# Fitting a minibinder to a Vibrio G5P protein

The surface covered by this binder runs from a hydrophobic helical patch, across several strands with accessible backbone, to a loop bearing an arginine. It belongs to a G5P family DNA-binding protein from Vibrio, and the binder is a helical miniprotein of 89 residues.

Target sequence: MLVIEVAPEDVKVTTRIIPARGDNPARTVYDQTVLFRMGGRSIIESRLSHDSENDRLEAGLYTLDGSSYQINNFGGAELKKGYQQTIIPLKQAIAPFMNSLK

Starting design: MEEDLEFMLELFERLGPENARRFARLAEELGLFSAEAHEALASSPGFTPEQAAAFFSVLYAFFADLTPEEWEEDKAKLRRNLERVRRAR

Here is the predicted structure of the unmutated complex.
């Protein structure tokens, strides 16, 4: 999941109930279908699940914040678990590096 | 949406086709999440590996495997989309 694209028609969410399991109560999630840009022209339609309707993404471009990655034992970056990942506007993620580009 | 399109157009302009291809190749050749790729991109000690990984992910998402012709085509499409959004306001 490299870049998330939300078209204006994709702003809506649908509700889904996750059934209770053991000591975990049933809960409602809010599914939003969006486009994932995986590299170049590789684009995949997929689903984001939100805990609140207010978490739905507005139309725009998004990516993962740097805090969504961790450094492995080989010095490379790996994604954290999904609940530790933070989606931010793409502009916010890369604006600090724009002055480093030549 | 307008601000996102303006920002992406600026990114295209600042990179140019050669740098876009170079960075995408570095991400692919050294591994998208490798420390070597991060060091090759960043000369500044202000980069953390996590921030570099996020940045490489964005560059790879837009520029992986693009030919110069495709890069120009995608830039032109972005410009047209921006104009369309501005006129609808």

All structures, and all verdicts on whether binding rises, falls or holds, are computed rather than measured. Each step changes the incumbent, the best design so far, and is compared with it. Changes always refer to binder residues.

## The fourth helix and the loop before it

Step 1 makes E50R/F62A, and predicted affinity decreases. In the starting design, binder E50 lies against target G66 and Y69, and binder F62 against target V3 and R37. The variant cannot be placed reliably on the target, so the charge reversal and the lost ring both remain suspects.

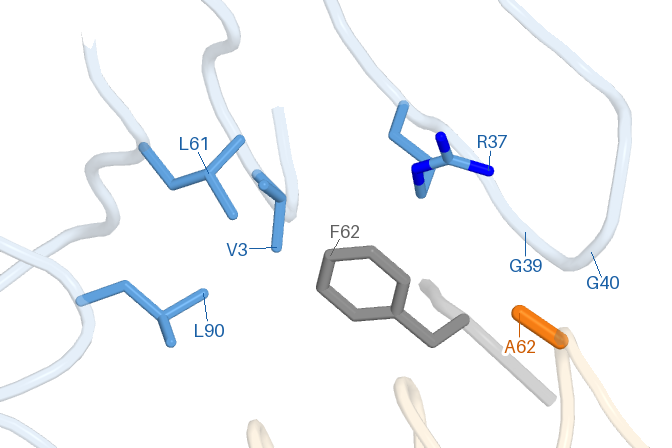
F62A, laid onto the earlier pose near target V3, R37 and L90, with the old side chain gray, the new one orange and target residues blue. In every panel, a dashed line is a polar contact in that particular model; the description keeps to bonds found in a majority of the models.

Step 2, Q51L, leaves computed binding about level. Leucine rests on target F97 as glutamine does, and binder Y60 adds a contact with target M38. A greasier side chain seems to offer little here, and the starting design stays.

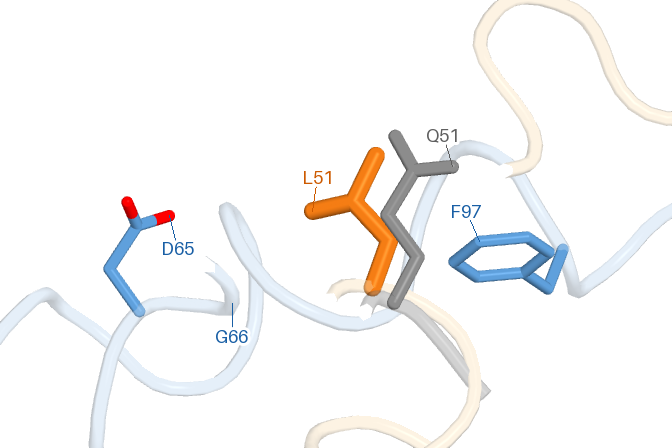
Q51L beside target D65, G66 and F97.

With F47M in step 3, predicted affinity increases sharply. Both side chains reach from a binder loop to target F97, so the contacts do not explain the gain. Flexible methionine may fit against that ring better than a second rigid ring can. This design becomes the incumbent.

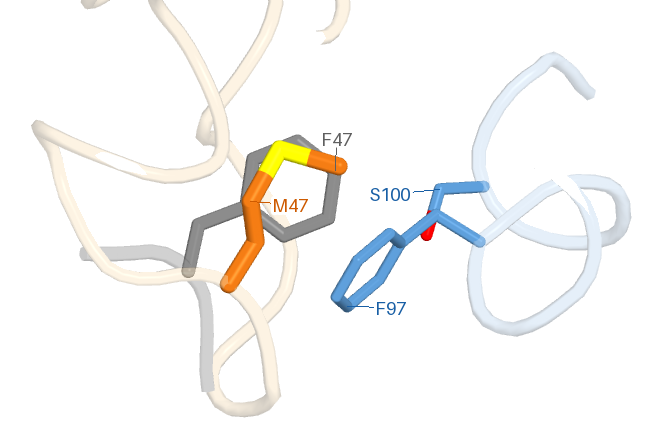
F47M near target F97 and S100.

## Around the target's strands and helical patch

Step 4 brings H38L/E50Q, and the modelled interface improves. In the third helix, histidine touches target A77, whereas leucine covers both G76 and A77. Glutamine keeps glutamate's contacts with target G66 and I71 and adds hydrogen bonds to the backbone of G66 and Y69, although binder S57 loses its bond to that tyrosine. An amide can donate hydrogen bonds that a carboxylate cannot, which may help, but either change could be responsible. Both are carried forward.

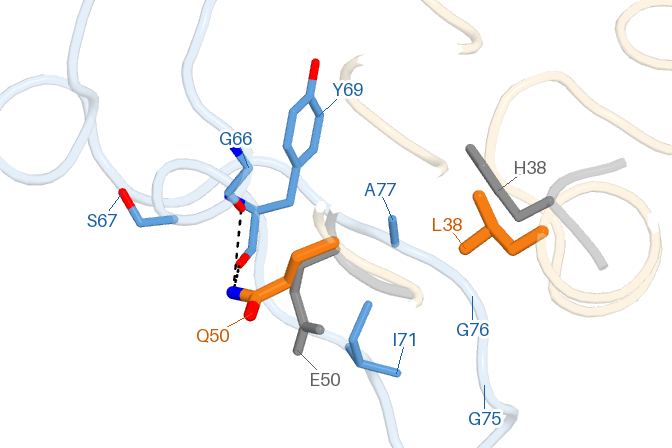
H38L and E50Q with target G66, Y69, I71, G76 and A77.

Step 5 tries A35T/Q51R, and computed binding goes down steeply. Threonine adds hydrogen bonds to the backbone of target G75, which alanine only touches, and arginine stays on target F97. Despite further new hydrogen bonds elsewhere, binder L38 comes away from target G76 and A77. That lost packing may outweigh the polar gains.

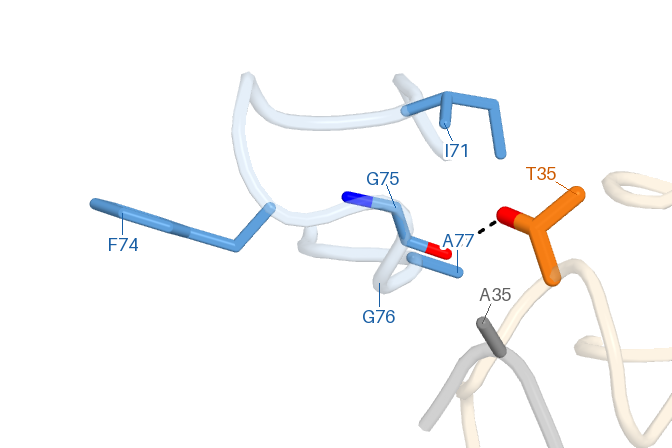
A35T beside target F74, G75, G76 and A77.

F7L/L38V, in step 6, is expected to reduce affinity. Binder F7 spans target L90, K91, I94, A95 and M98, and leucine no longer reaches L90 or A95. At position 38, valine merely grazes target G75 and A77. Both smaller side chains probably underfill their sites, though their effects cannot be separated.

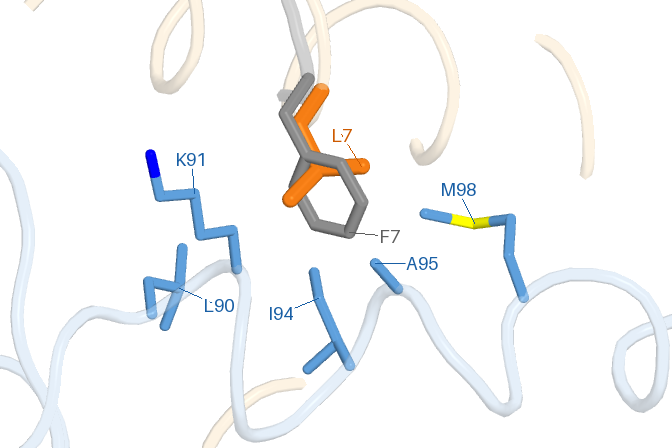
F7L against target L90, K91, I94, A95 and M98.

## Along the fourth and fifth helices

In step 7, Q51T, the modelled interface deteriorates. The contact with target F97 persists, leaving no obvious cause. Threonine branches close to the backbone and generally suits a helix less well than glutamine or leucine, which could be the difference.

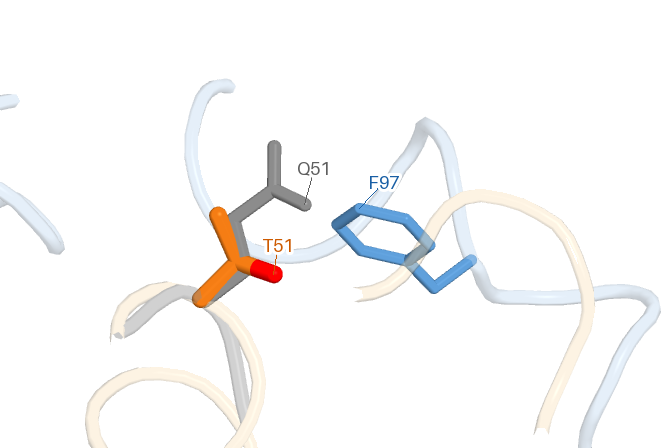
Q51T next to target F97.

Step 8 makes F62A alone, and predicted affinity decreases sharply. The incumbent's ring sits against target V3, R37 and L90, while alanine finds no lasting partner. Binder Y60 and A61 also lose their backbone hydrogen bonds to target G40. The ring therefore seems both to bury hydrophobic surface and to hold its neighbours in place.

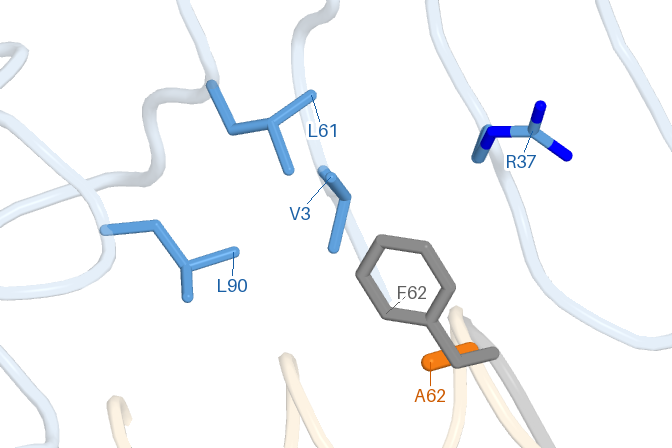
F62A among target V3, R37, L61 and L90.

Step 9 combines Q51L/F63H, and computed binding goes far down. Beforehand, binder Q51 meets target F97 and binder F63 only brushes target G40. Afterwards, the model finds no trustworthy arrangement. Since Q51L is neutral in the starting design, suspicion falls on F63H, which may disturb the binder's own packing.

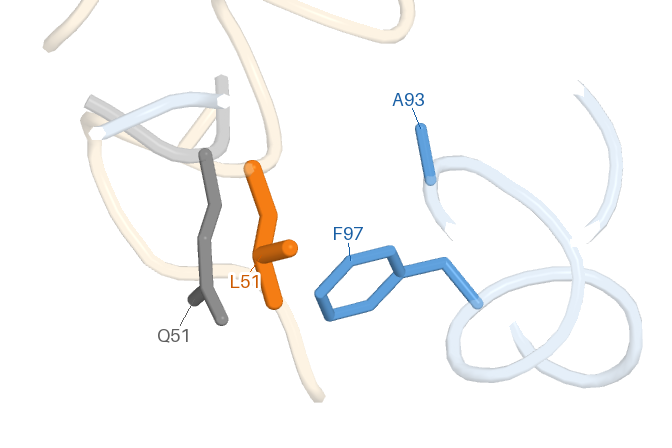
Q51L, laid onto the earlier pose, near target A93 and F97.

With Q50L/E73R in step 10, the modelled interface deteriorates markedly. Leucine touches target G66, Y69, Q70 and I71 but cannot form glutamine's hydrogen bonds. E73R removes a salt bridge to target R41, and binder L66 loses contact with that arginine too. Either lost polar interaction could matter.

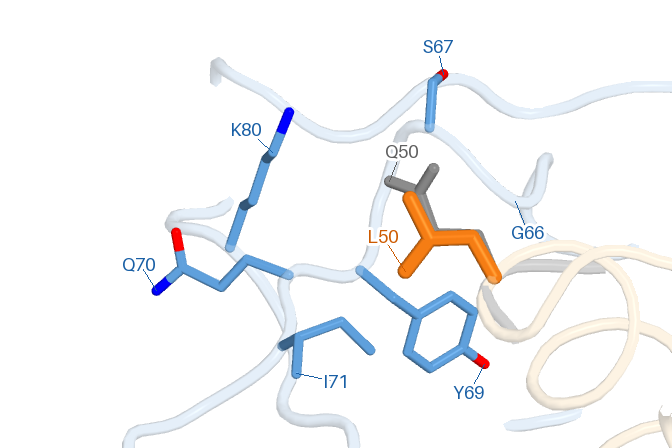
Q50L with target G66, Y69, Q70 and I71.

## The centre and rim of the interface

Step 11, R14E/A54S, is expected to enhance affinity. Binder R14 touches target M98 and hydrogen bonds to N99, whereas glutamate lies against target K102, a plausible match of charges. Binder A54 hardly meets the target, but serine's small hydroxyl reaches the backbone of target L64 to make a hydrogen bond. Binder F23 also gains target L101. The pair enters the incumbent, with each one's share unknown.

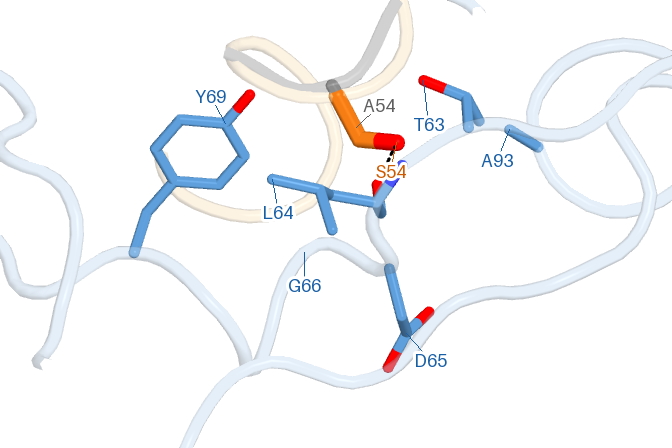
A54S beside target T63, L64, D65, G66 and Y69.

Step 12 introduces P45G/K77R, and predicted affinity decreases. Glycine, like proline, only skims target F97, and it may loosen the loop. Binder K77 has no stable partner, while arginine forms a salt bridge with target E5 but also approaches the positive target R37. Repulsion may offset the attraction.

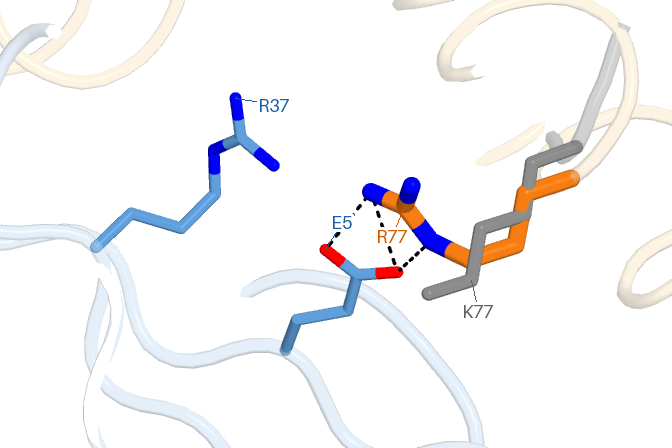
K77R near target E5 and R37, with the old binder laid onto the new pose.

## The third helix and its neighbours

After A35Y in step 13, computed binding goes down. Tyrosine stays on target G75 and gains a backbone hydrogen bond there, but binder L38 leaves target G76, and binder P49 and Q50 leave target I71. The bulky ring may push nearby residues out of position.

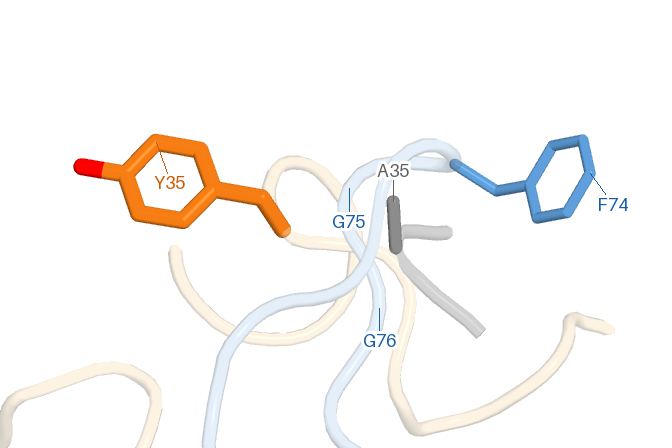
A35Y with target F74, G75 and G76.

Step 14 is L32P, and the modelled interface deteriorates. Leucine makes a hydrophobic contact with target L2 that proline does not maintain, and binder A64 slips off target G39. Proline's short, constrained ring probably lacks the necessary reach.

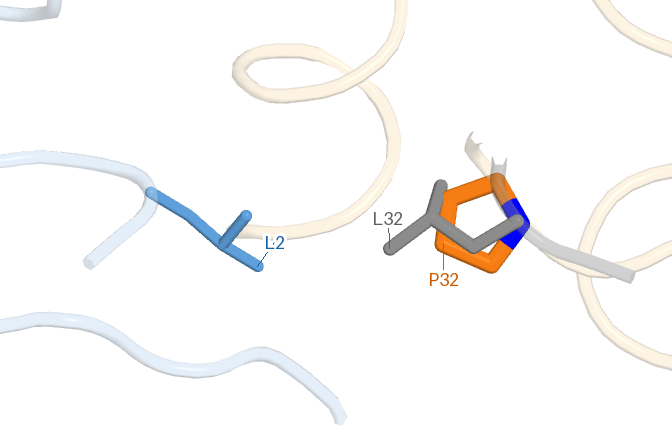
L32P near target L2.

Step 15, A35P, leaves predicted affinity essentially unchanged. Proline extends alanine's contact with target G75 to F74 and G76, and binder L38 regains target A77. A compact ring appears to be tolerated, but the wider contact brings no clear benefit, so the incumbent keeps alanine.

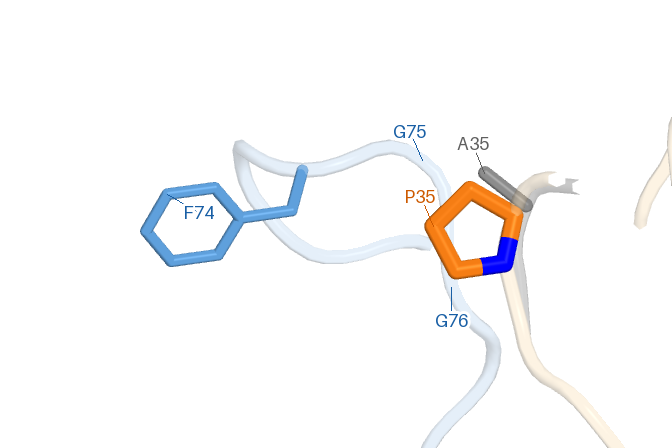
A35P against target F74, G75 and G76.

A35P/Y60G, in step 16, is expected to reduce affinity greatly. Proline makes the same contacts as it does alone, which points to Y60G. Tyrosine covers target L2 and G39, whereas glycine scarcely reaches target M1 and G39, and binder S57 and A64 lose packing too. Glycine likely leaves a gap and may also weaken the helix.

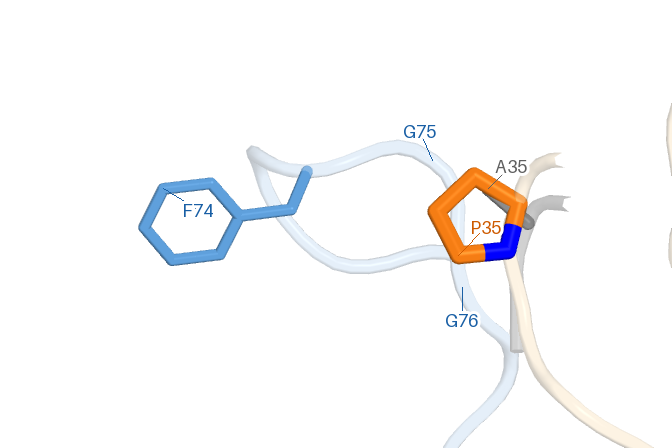
A35P in the paired variant, beside target F74, G75 and G76.

Step 17 makes F33E/P49I, and computed binding goes down. Binder F33 lies on target Y69 and A77 and shares a backbone hydrogen bond with A77. Glutamate keeps only glancing contacts, and isoleucine meets target I71 more loosely than proline does. Binder S57, Y60 and A61 also lose target L2. A charge probably suits the ring's site poorly, but neither change is tested alone.

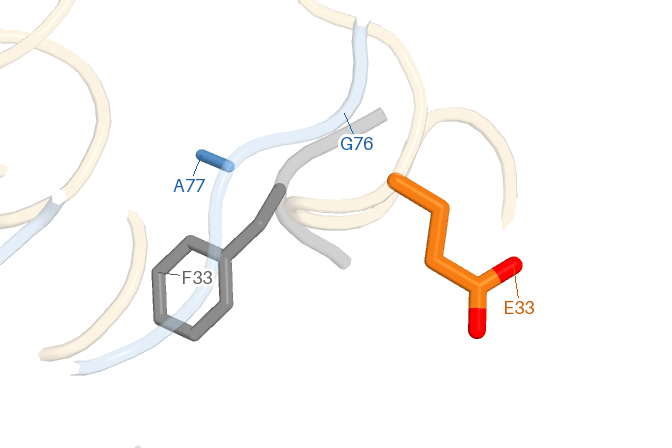
F33E near target G76 and A77, with the old binder laid onto the new pose.

## The whole interface

The best design is the incumbent from step 11, which carries R14E/H38L/F47M/E50Q/A54S. Its predicted affinity is far above that of the start, and its interface is modelled with confidence.

Final design: MEEDLEFMLELFEELGPENARRFARLAEELGLFSAEALEALASSPGMTPQQAASFFSVLYAFFADLTPEEWEEDKAKLRRNLERVRRAR

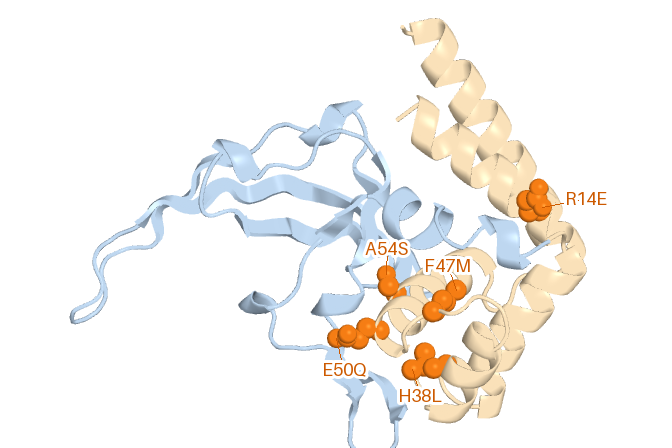
The final complex, with the target pale blue, the binder pale orange and side chains that differ from the start as orange spheres.

The predictions favor a binder with large hydrophobic anchors. The best supported are F62 against target V3, R37 and L90, Y60 and L32 against target L2, and a flexible methionine at 47 against target F97. Aromatic residues at binder positions 7 and 33 and leucine at 38 also look useful, though that evidence comes from paired changes.

With the same caveat, they favor polar groups that have a specific partner: glutamine at 50 and serine at 54 for the target's backbone, and acidic residues at 14 and 73 for target K102 and R41. Binder position 35 does best with compact alanine or proline, and 51 accepts glutamine or leucine.

They argue against shrinking the anchors, placing tyrosine at 35 or threonine at 51, and gaining a hydrogen bond or salt bridge at the price of nearby packing or a close like charge.